Engineer: The target is a DUF192 domain-containing protein from a Clostridiales bacterium: MNIPREPLARALTENDEVLFNRVIIAHSFWQKLFGLLPYPPLQPGEAMLLPYTRRVHTFGMRFHIDVGYLDKEGRLLYVETLPPQRLGSFLRAAAHVLEAPKGSLENLPPRSRILFAPLQGETTPRETKSQTGSGVASR

The starting minibinder is: MDEEFLEAFRKFRKNLAKYFVTEFDLSDPKIREKAEALLLLVDELAKEDLEAYKRAKKRGDKEKMKEILAAYSEESAERKTDRKLIAKILNR

All structures and outcomes here are computed predictions, not measurements.

Good or bad for predicted binding: the binder's leucine 41 to aspartate, leucine 45 to glutamine, aspartate 82 to isoleucine and arginine 92 to tryptophan?

Analyst: Very bad, with no reliable pose. In the baseline's second helix, Leu41 rests against target Arg55, His57 and Leu87, and Leu45 against target Phe29, Lys32, Leu33 and Thr53. Polar replacements probably suit these contacts poorly, though the other mutations may contribute.

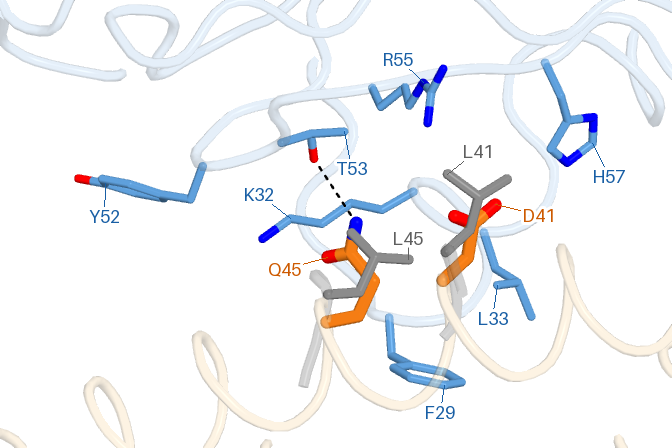
Leucine 45 to glutamine and leucine 41 to aspartate near target Phe29, Leu33 and His57, with old side chains gray, new ones orange and target residues blue. Throughout, dashed lines are the polar contacts of just the one model drawn; the text goes by what most predictions agree on, which may be fewer bonds.

Engineer: Would leucine 45 to valine with glutamate 48 to asparagine be predicted to mature affinity?

Analyst: No, it erodes it sharply, and the pose shifts. The shorter Val45 misses target Leu33 and Thr53. Asn48 hydrogen-bonds to the backbone of target Tyr52 but gives up the salt bridge to target Arg54.

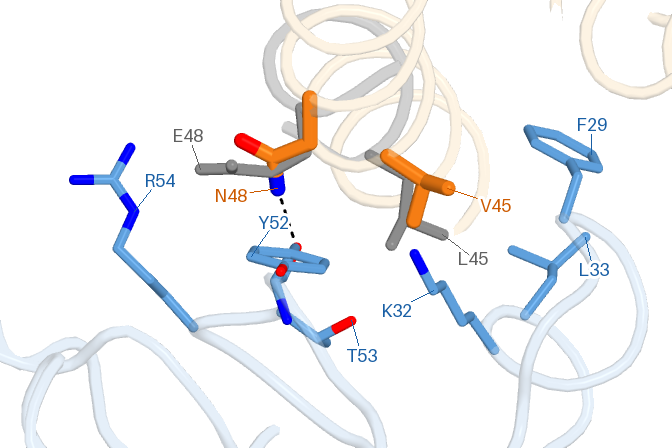
Leucine 45 to valine and glutamate 48 to asparagine near target Leu33, Tyr52 and Arg54.

Engineer: Would glutamate 44 to asparagine with leucine 45 to arginine make modelled binding worse or better?

Analyst: Much worse. The binder docks differently, with Arg45 by target Leu37, Gly60 and the like-charged Arg62. Leucine's old patch probably accommodates a charge poorly. Position 44 loses only a faint contact with target Arg55.

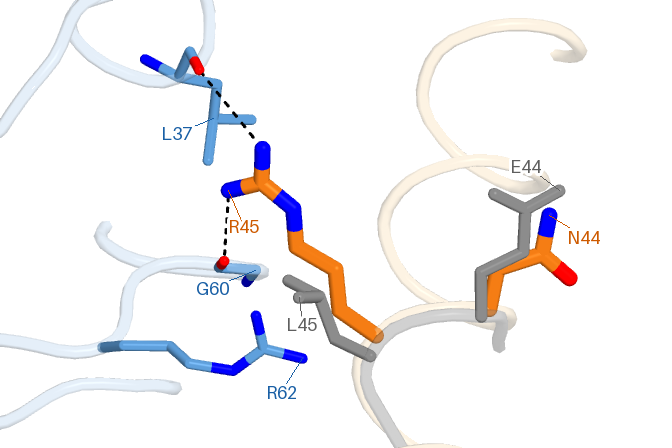
Leucine 45 to arginine and glutamate 44 to asparagine, with the old binder overlaid on the new pose, near target Leu37, Gly60 and Arg62.

Engineer: Claim: leucine 41 to glutamine with alanine 71 to leucine matches the baseline's predicted binding. True or false?

Analyst: False; it is far worse, with no dependable pose. Gln41 makes a hydrophobic contact polar, while Leu71 may crowd target Phe29 and Trp30, where alanine sits closely.

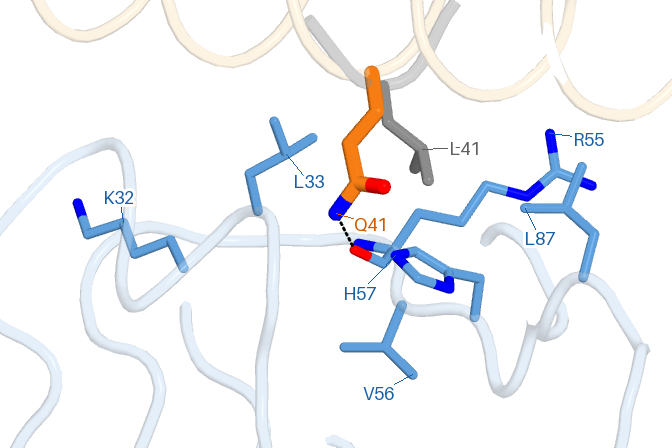
Leucine 41 to glutamine near target Arg55, His57 and Leu87.

Engineer: Are leucine 41 to arginine and isoleucine 89 to valine good or bad in the predictions?

Analyst: Very bad; the binder's placement becomes uncertain. Arg41 would bring positive charge toward target Arg55, a plausible cause. Valine also shortens a fifth-helix side chain touching target Phe34, Leu37, His57 and Phe59.

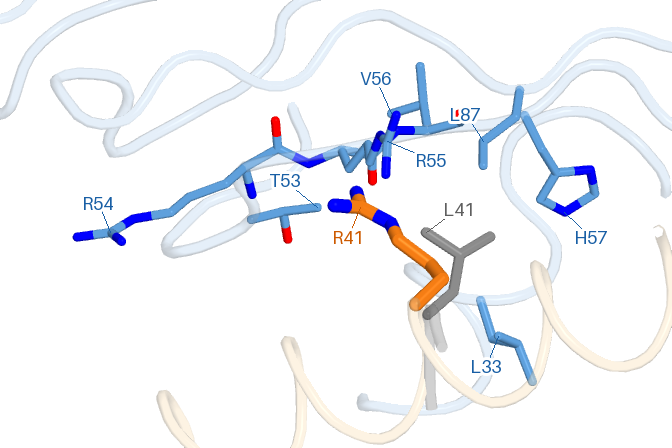
Leucine 41 to arginine, overlaid on the earlier pose, near target Arg55, His57 and Leu87.

Engineer: Would phenylalanine 12 to tyrosine, lysine 34 to asparagine, leucine 38 to isoleucine and arginine 92 to lysine mature predicted affinity?

Analyst: No, they erode it. Tyr12 loses target Trp30, Asn34 loses a hydrogen bond to target Gln85, and Lys92 leaves target Gly60 and Arg62. Ile38 trades target Leu33 for His57. No single loss can be blamed.

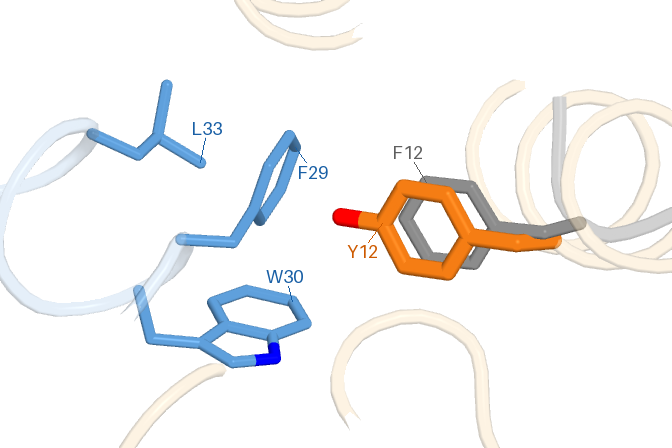
Phenylalanine 12 to tyrosine near target Phe29 and Trp30.

Engineer: Would alanine 77 to isoleucine with leucine 85 to isoleucine make predicted binding worse or better?

Analyst: Better, and this becomes the baseline. Ile85 keeps target Phe34 and Leu37 and adds Pro38, while the binder's Ser76 takes over from Asp82 against target Trp30. Position 77 makes no lasting contact before or after. Broader hydrophobic contact may help, but neither mutation is isolated.

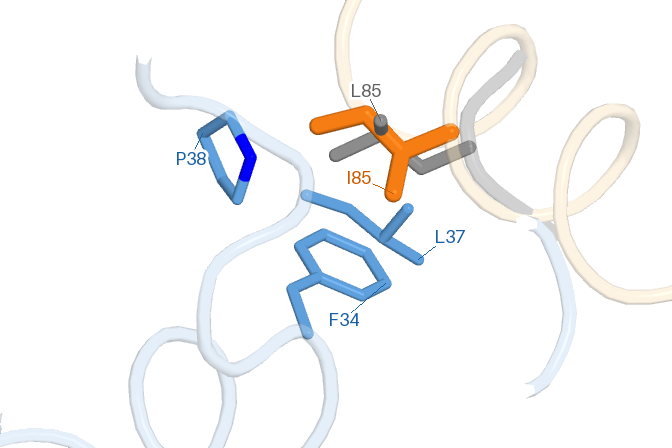
Leucine 85 to isoleucine near target Phe34, Leu37 and Pro38.

Engineer: Claim: glutamate 51 to lysine with glutamate 78 to serine leaves predicted binding about equal. True or false?

Analyst: True, so the baseline stays. Neither glutamate holds the target steadily. Lys51 approaches the like-charged target Arg54, apparently at little cost.

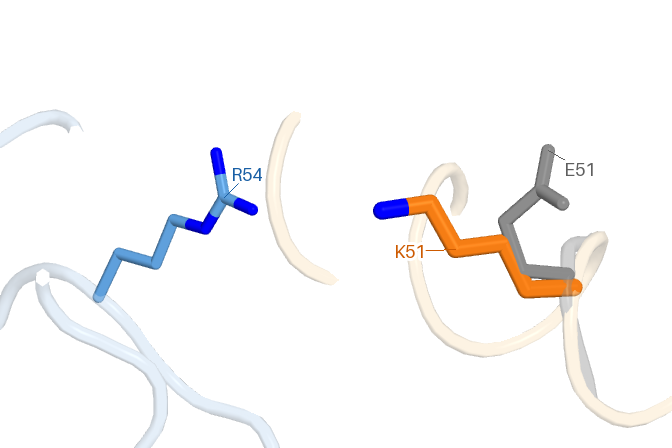
Glutamate 51 to lysine near target Arg54.

Engineer: Good or bad for modelled binding: leucine 41 to isoleucine with isoleucine 89 to valine?

Analyst: Very bad. Ile41 trades target Arg55 for Leu33, Val89 loses target Phe34 and Leu37, and the binder's Ala71 loses its backbone hydrogen bond to target Trp30. Whether these shifts explain so large a drop is unclear.

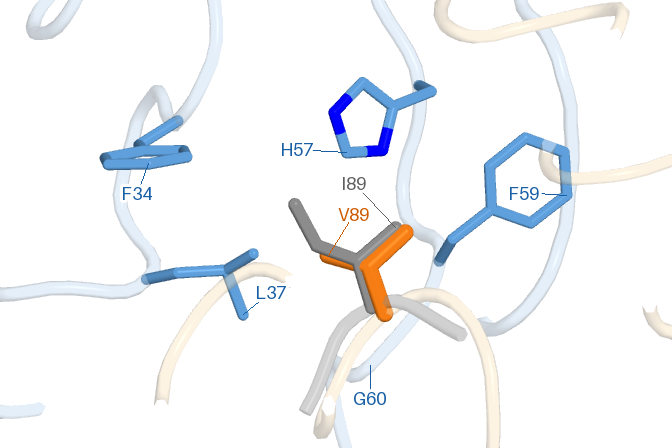
Isoleucine 89 to valine near target Phe34, Leu37, His57 and Phe59.

Engineer: Would serine 76 to alanine with isoleucine 85 to asparagine mature affinity?

Analyst: No, predicted affinity stays flat, so neither is kept. Ala76 still meets target Trp30, and Asn85 keeps only target Phe34. The binder's Asp82 and Lys88 pick up target Trp30 and Leu37 respectively, perhaps compensating.

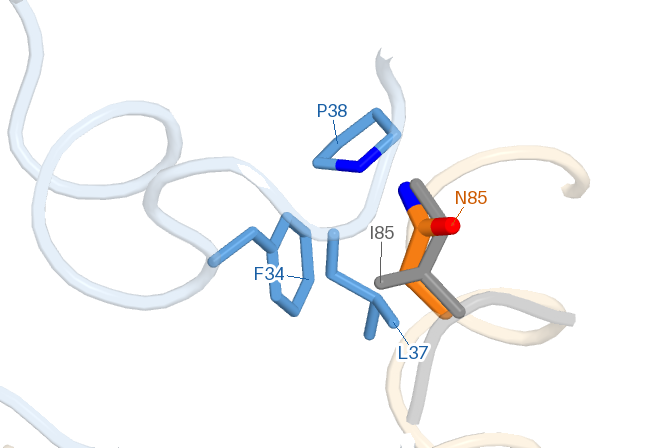
Isoleucine 85 to asparagine near target Phe34, Leu37 and Pro38.

Engineer: Worse or better: alanine 37 to glutamine, valine 42 to serine, glutamate 48 to asparagine and isoleucine 89 to glutamate?

Analyst: Predicted binding is much worse, with no trustworthy pose. Ala37 touches target Phe59, Val42 touches target Phe29 and Leu33, and Ile89 lies among aromatic and aliphatic groups. Making them all polar probably undermines the hydrophobic interface.

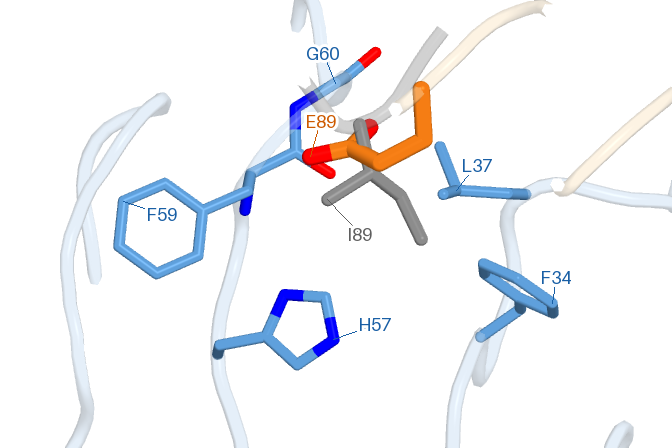
Isoleucine 89 to glutamate near target Phe34, Leu37 and Phe59.

Engineer: Claim: alanine 71 to tryptophan with isoleucine 86 to methionine matches the baseline. True or false?

Analyst: False; predicted binding is far worse, and no pose is convincing. Tryptophan may be too bulky beside target Phe29, although methionine could also disturb Ile86's contact with target Phe34.

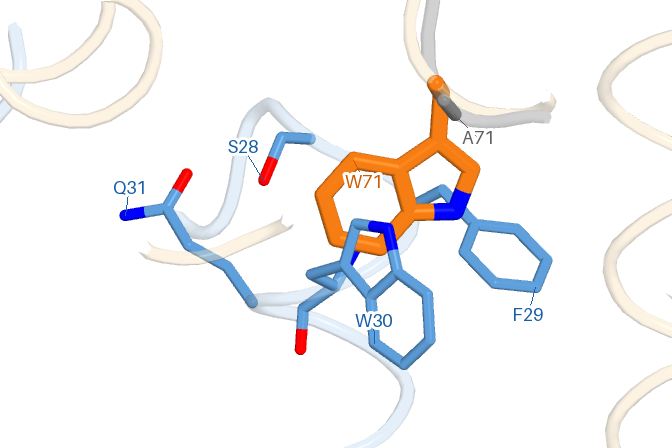
Alanine 71 to tryptophan, overlaid on the earlier pose, near target Phe29 and Trp30.

Engineer: Are valine 42 to leucine and serine 76 to tyrosine good or bad?

Analyst: Very bad for predicted binding. Leu42 keeps target Phe29 but loses Leu33, and Tyr76 still meets target Trp30. Both are larger, so crowding is possible, though the contacts don't establish it.

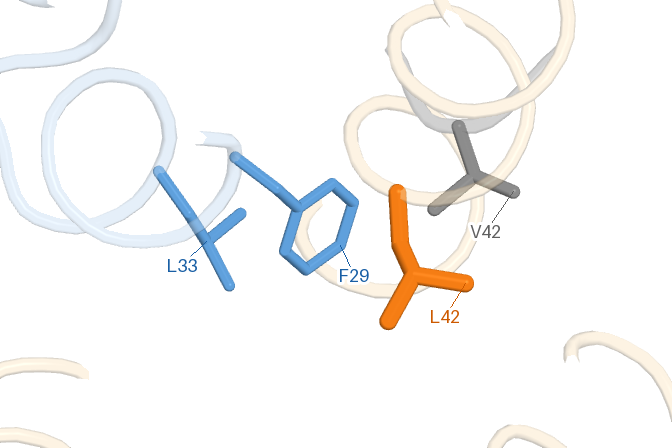
Valine 42 to leucine near target Phe29 and Leu33.

Engineer: Would leucine 41 to isoleucine with lysine 66 to alanine mature predicted affinity?

Analyst: No, it stays flat and the baseline stands. Ile41 exchanges target Arg55 for Leu33 and Val56, and position 66 has no steady contact either way. Isoleucine looks tolerable here, so it probably doesn't explain the earlier drop alone.

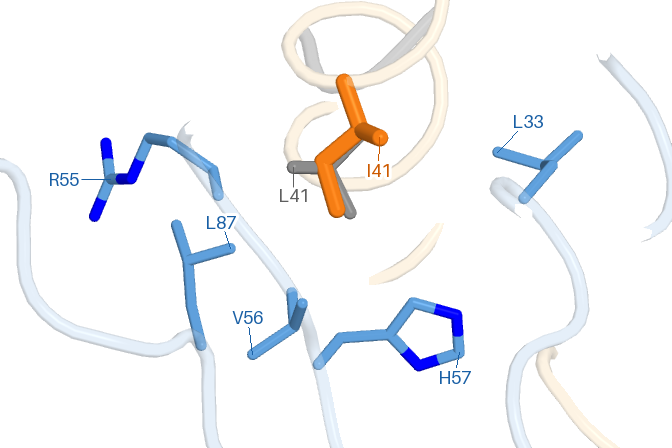
Leucine 41 to isoleucine near target Leu33, Val56 and His57.

Engineer: Would alanine 52 to glutamine, alanine 71 to aspartate, isoleucine 85 to asparagine and isoleucine 89 to valine make binding worse or better?

Analyst: Better in the predictions, and all four enter the baseline. Gln52 newly reaches target Tyr52. Asp71 hydrogen-bonds to the backbone of target Phe29, replacing alanine's bond to Trp30; aspartate often caps helix starts this way. Asn85 loses target Leu37 and Val89 loses target Phe34 and Leu37, but the binder's Lys88 gains Leu37, and Asp82 and Ile86 gain Trp30. Credit can't be divided, and Val89 evidently isn't harmful in every setting.

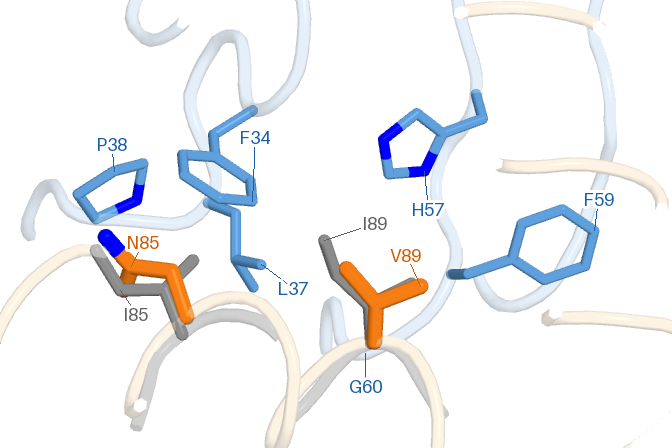
Isoleucine 89 to valine and isoleucine 85 to asparagine near target Phe34, Pro38 and Phe59.

Engineer: Claim: leucine 40 to isoleucine with leucine 41 to isoleucine leaves modelled binding about equal. True or false?

Analyst: True, and neither is kept. Position 40 only grazes target Arg55 and Leu87 either way. Ile41 gains target Leu33 and Val56 but loses His57, which the binder's Leu38 takes up.

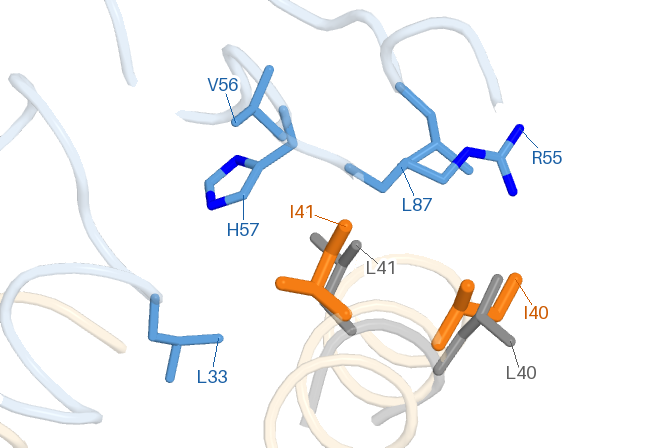
Leucines 40 and 41 to isoleucine near target Arg55, His57 and Leu87.

Engineer: Good or bad: phenylalanine 12 to tyrosine, leucine 38 to lysine, lysine 88 to arginine and arginine 92 to lysine?

Analyst: Very bad for predicted binding, with the pose unresolved. Lys38 puts a charge where leucine meets target Leu33, and Lys92 may not reproduce arginine's hydrogen bond to the backbone of target Gly60. Both are only suspects.

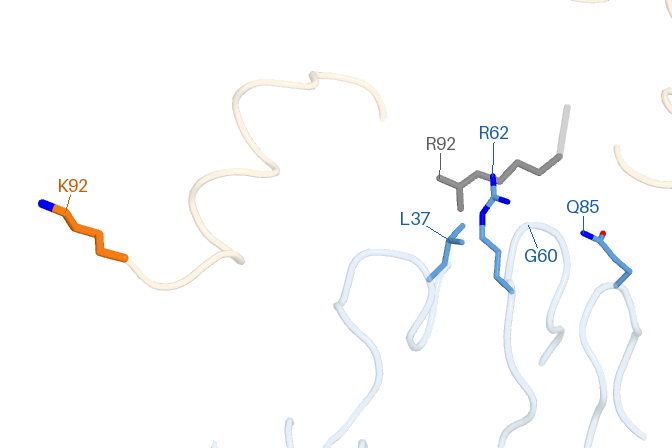
Arginine 92 to lysine, overlaid on the earlier pose, near target Gly60, Arg62 and Gln85.

Engineer: Would glutamate 48 to aspartate, aspartate 71 to glutamate, isoleucine 86 to valine and valine 89 to leucine mature predicted affinity?

Analyst: No, they erode it sharply. Asp48 keeps the salt bridge and Glu71 the hydrogen bond, but Val86 loses target Trp30, and Leu89 trades target His57 and Phe59 for Phe34 and Leu37. The binder's Lys34 also loses Phe59, suggesting that shape matters even when chemistry is conserved.

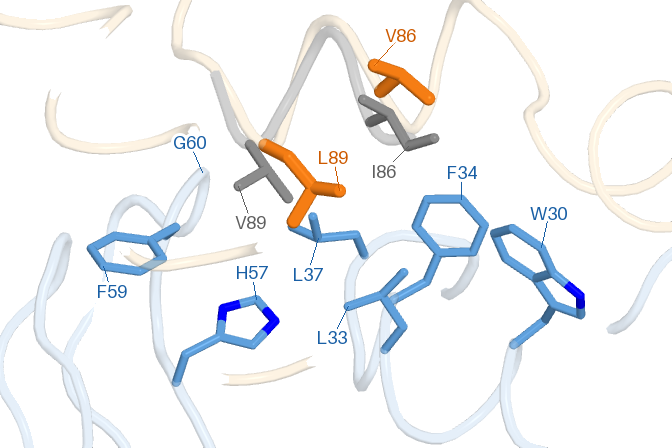
Valine 89 to leucine and isoleucine 86 to valine near target Trp30, Phe34 and Phe59.

Engineer: Would leucine 45 to valine with serine 76 to isoleucine make modelled binding worse or better?

Analyst: Much worse. Val45 again misses target Leu33 and Thr53, suggesting it is too short. Ile76 still touches target Trp30, while the binder's Asp82 loses target Phe34.

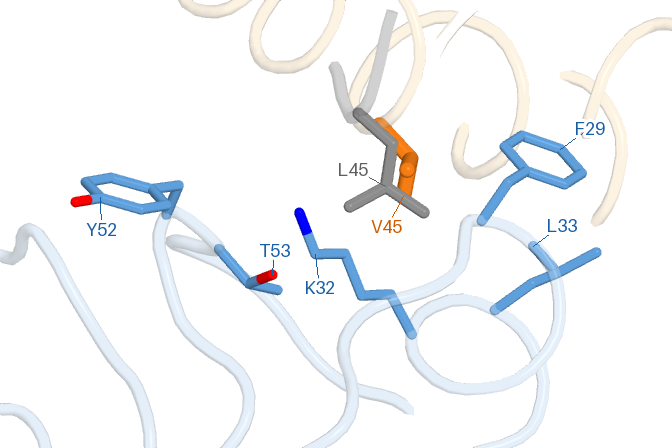
Leucine 45 to valine near target Phe29, Leu33 and Thr53.

Engineer: Which design is best overall?

Analyst: The baseline carrying Gln52, Asp71, Ile77, Asn85 and Val89, predicted to bind far better than the start, with a confident interface: MDEEFLEAFRKFRKNLAKYFVTEFDLSDPKIREKAEALLLLVDELAKEDLEQYKRAKKRGDKEKMKEILADYSEESIERKTDRKNIAKVLNR

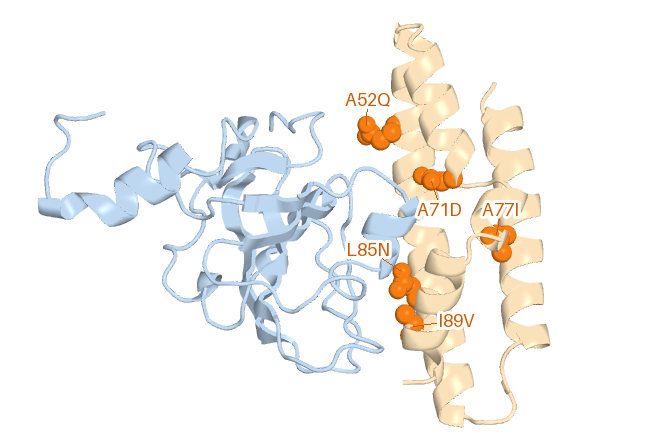
The final complex, with the target pale blue, the binder pale orange and side chains differing from the start as orange spheres.

Engineer: What does this target want from a binder?

Analyst: The predictions favor hydrophobic cover for target Phe29, Trp30, Leu33 and Phe34, supplied by the binder's Phe12, Leu38, Val42, Leu45 and Ile86. They favor leucine or isoleucine at binder position 41, and valine or isoleucine at 89 against target His57 and Phe59.

Around that core, the best design has Glu48 pairing with target Arg54, Gln52 against target Tyr52, and Asp71 and Arg92 bonding to the target's backbone. Position 85 tolerates a polar side chain.

The predictions disfavor polar or charged residues at 41 and 45, shortening Leu45, and bulky hydrophobic groups at 71 or 76. Every design combines mutations, so these preferences remain inferences.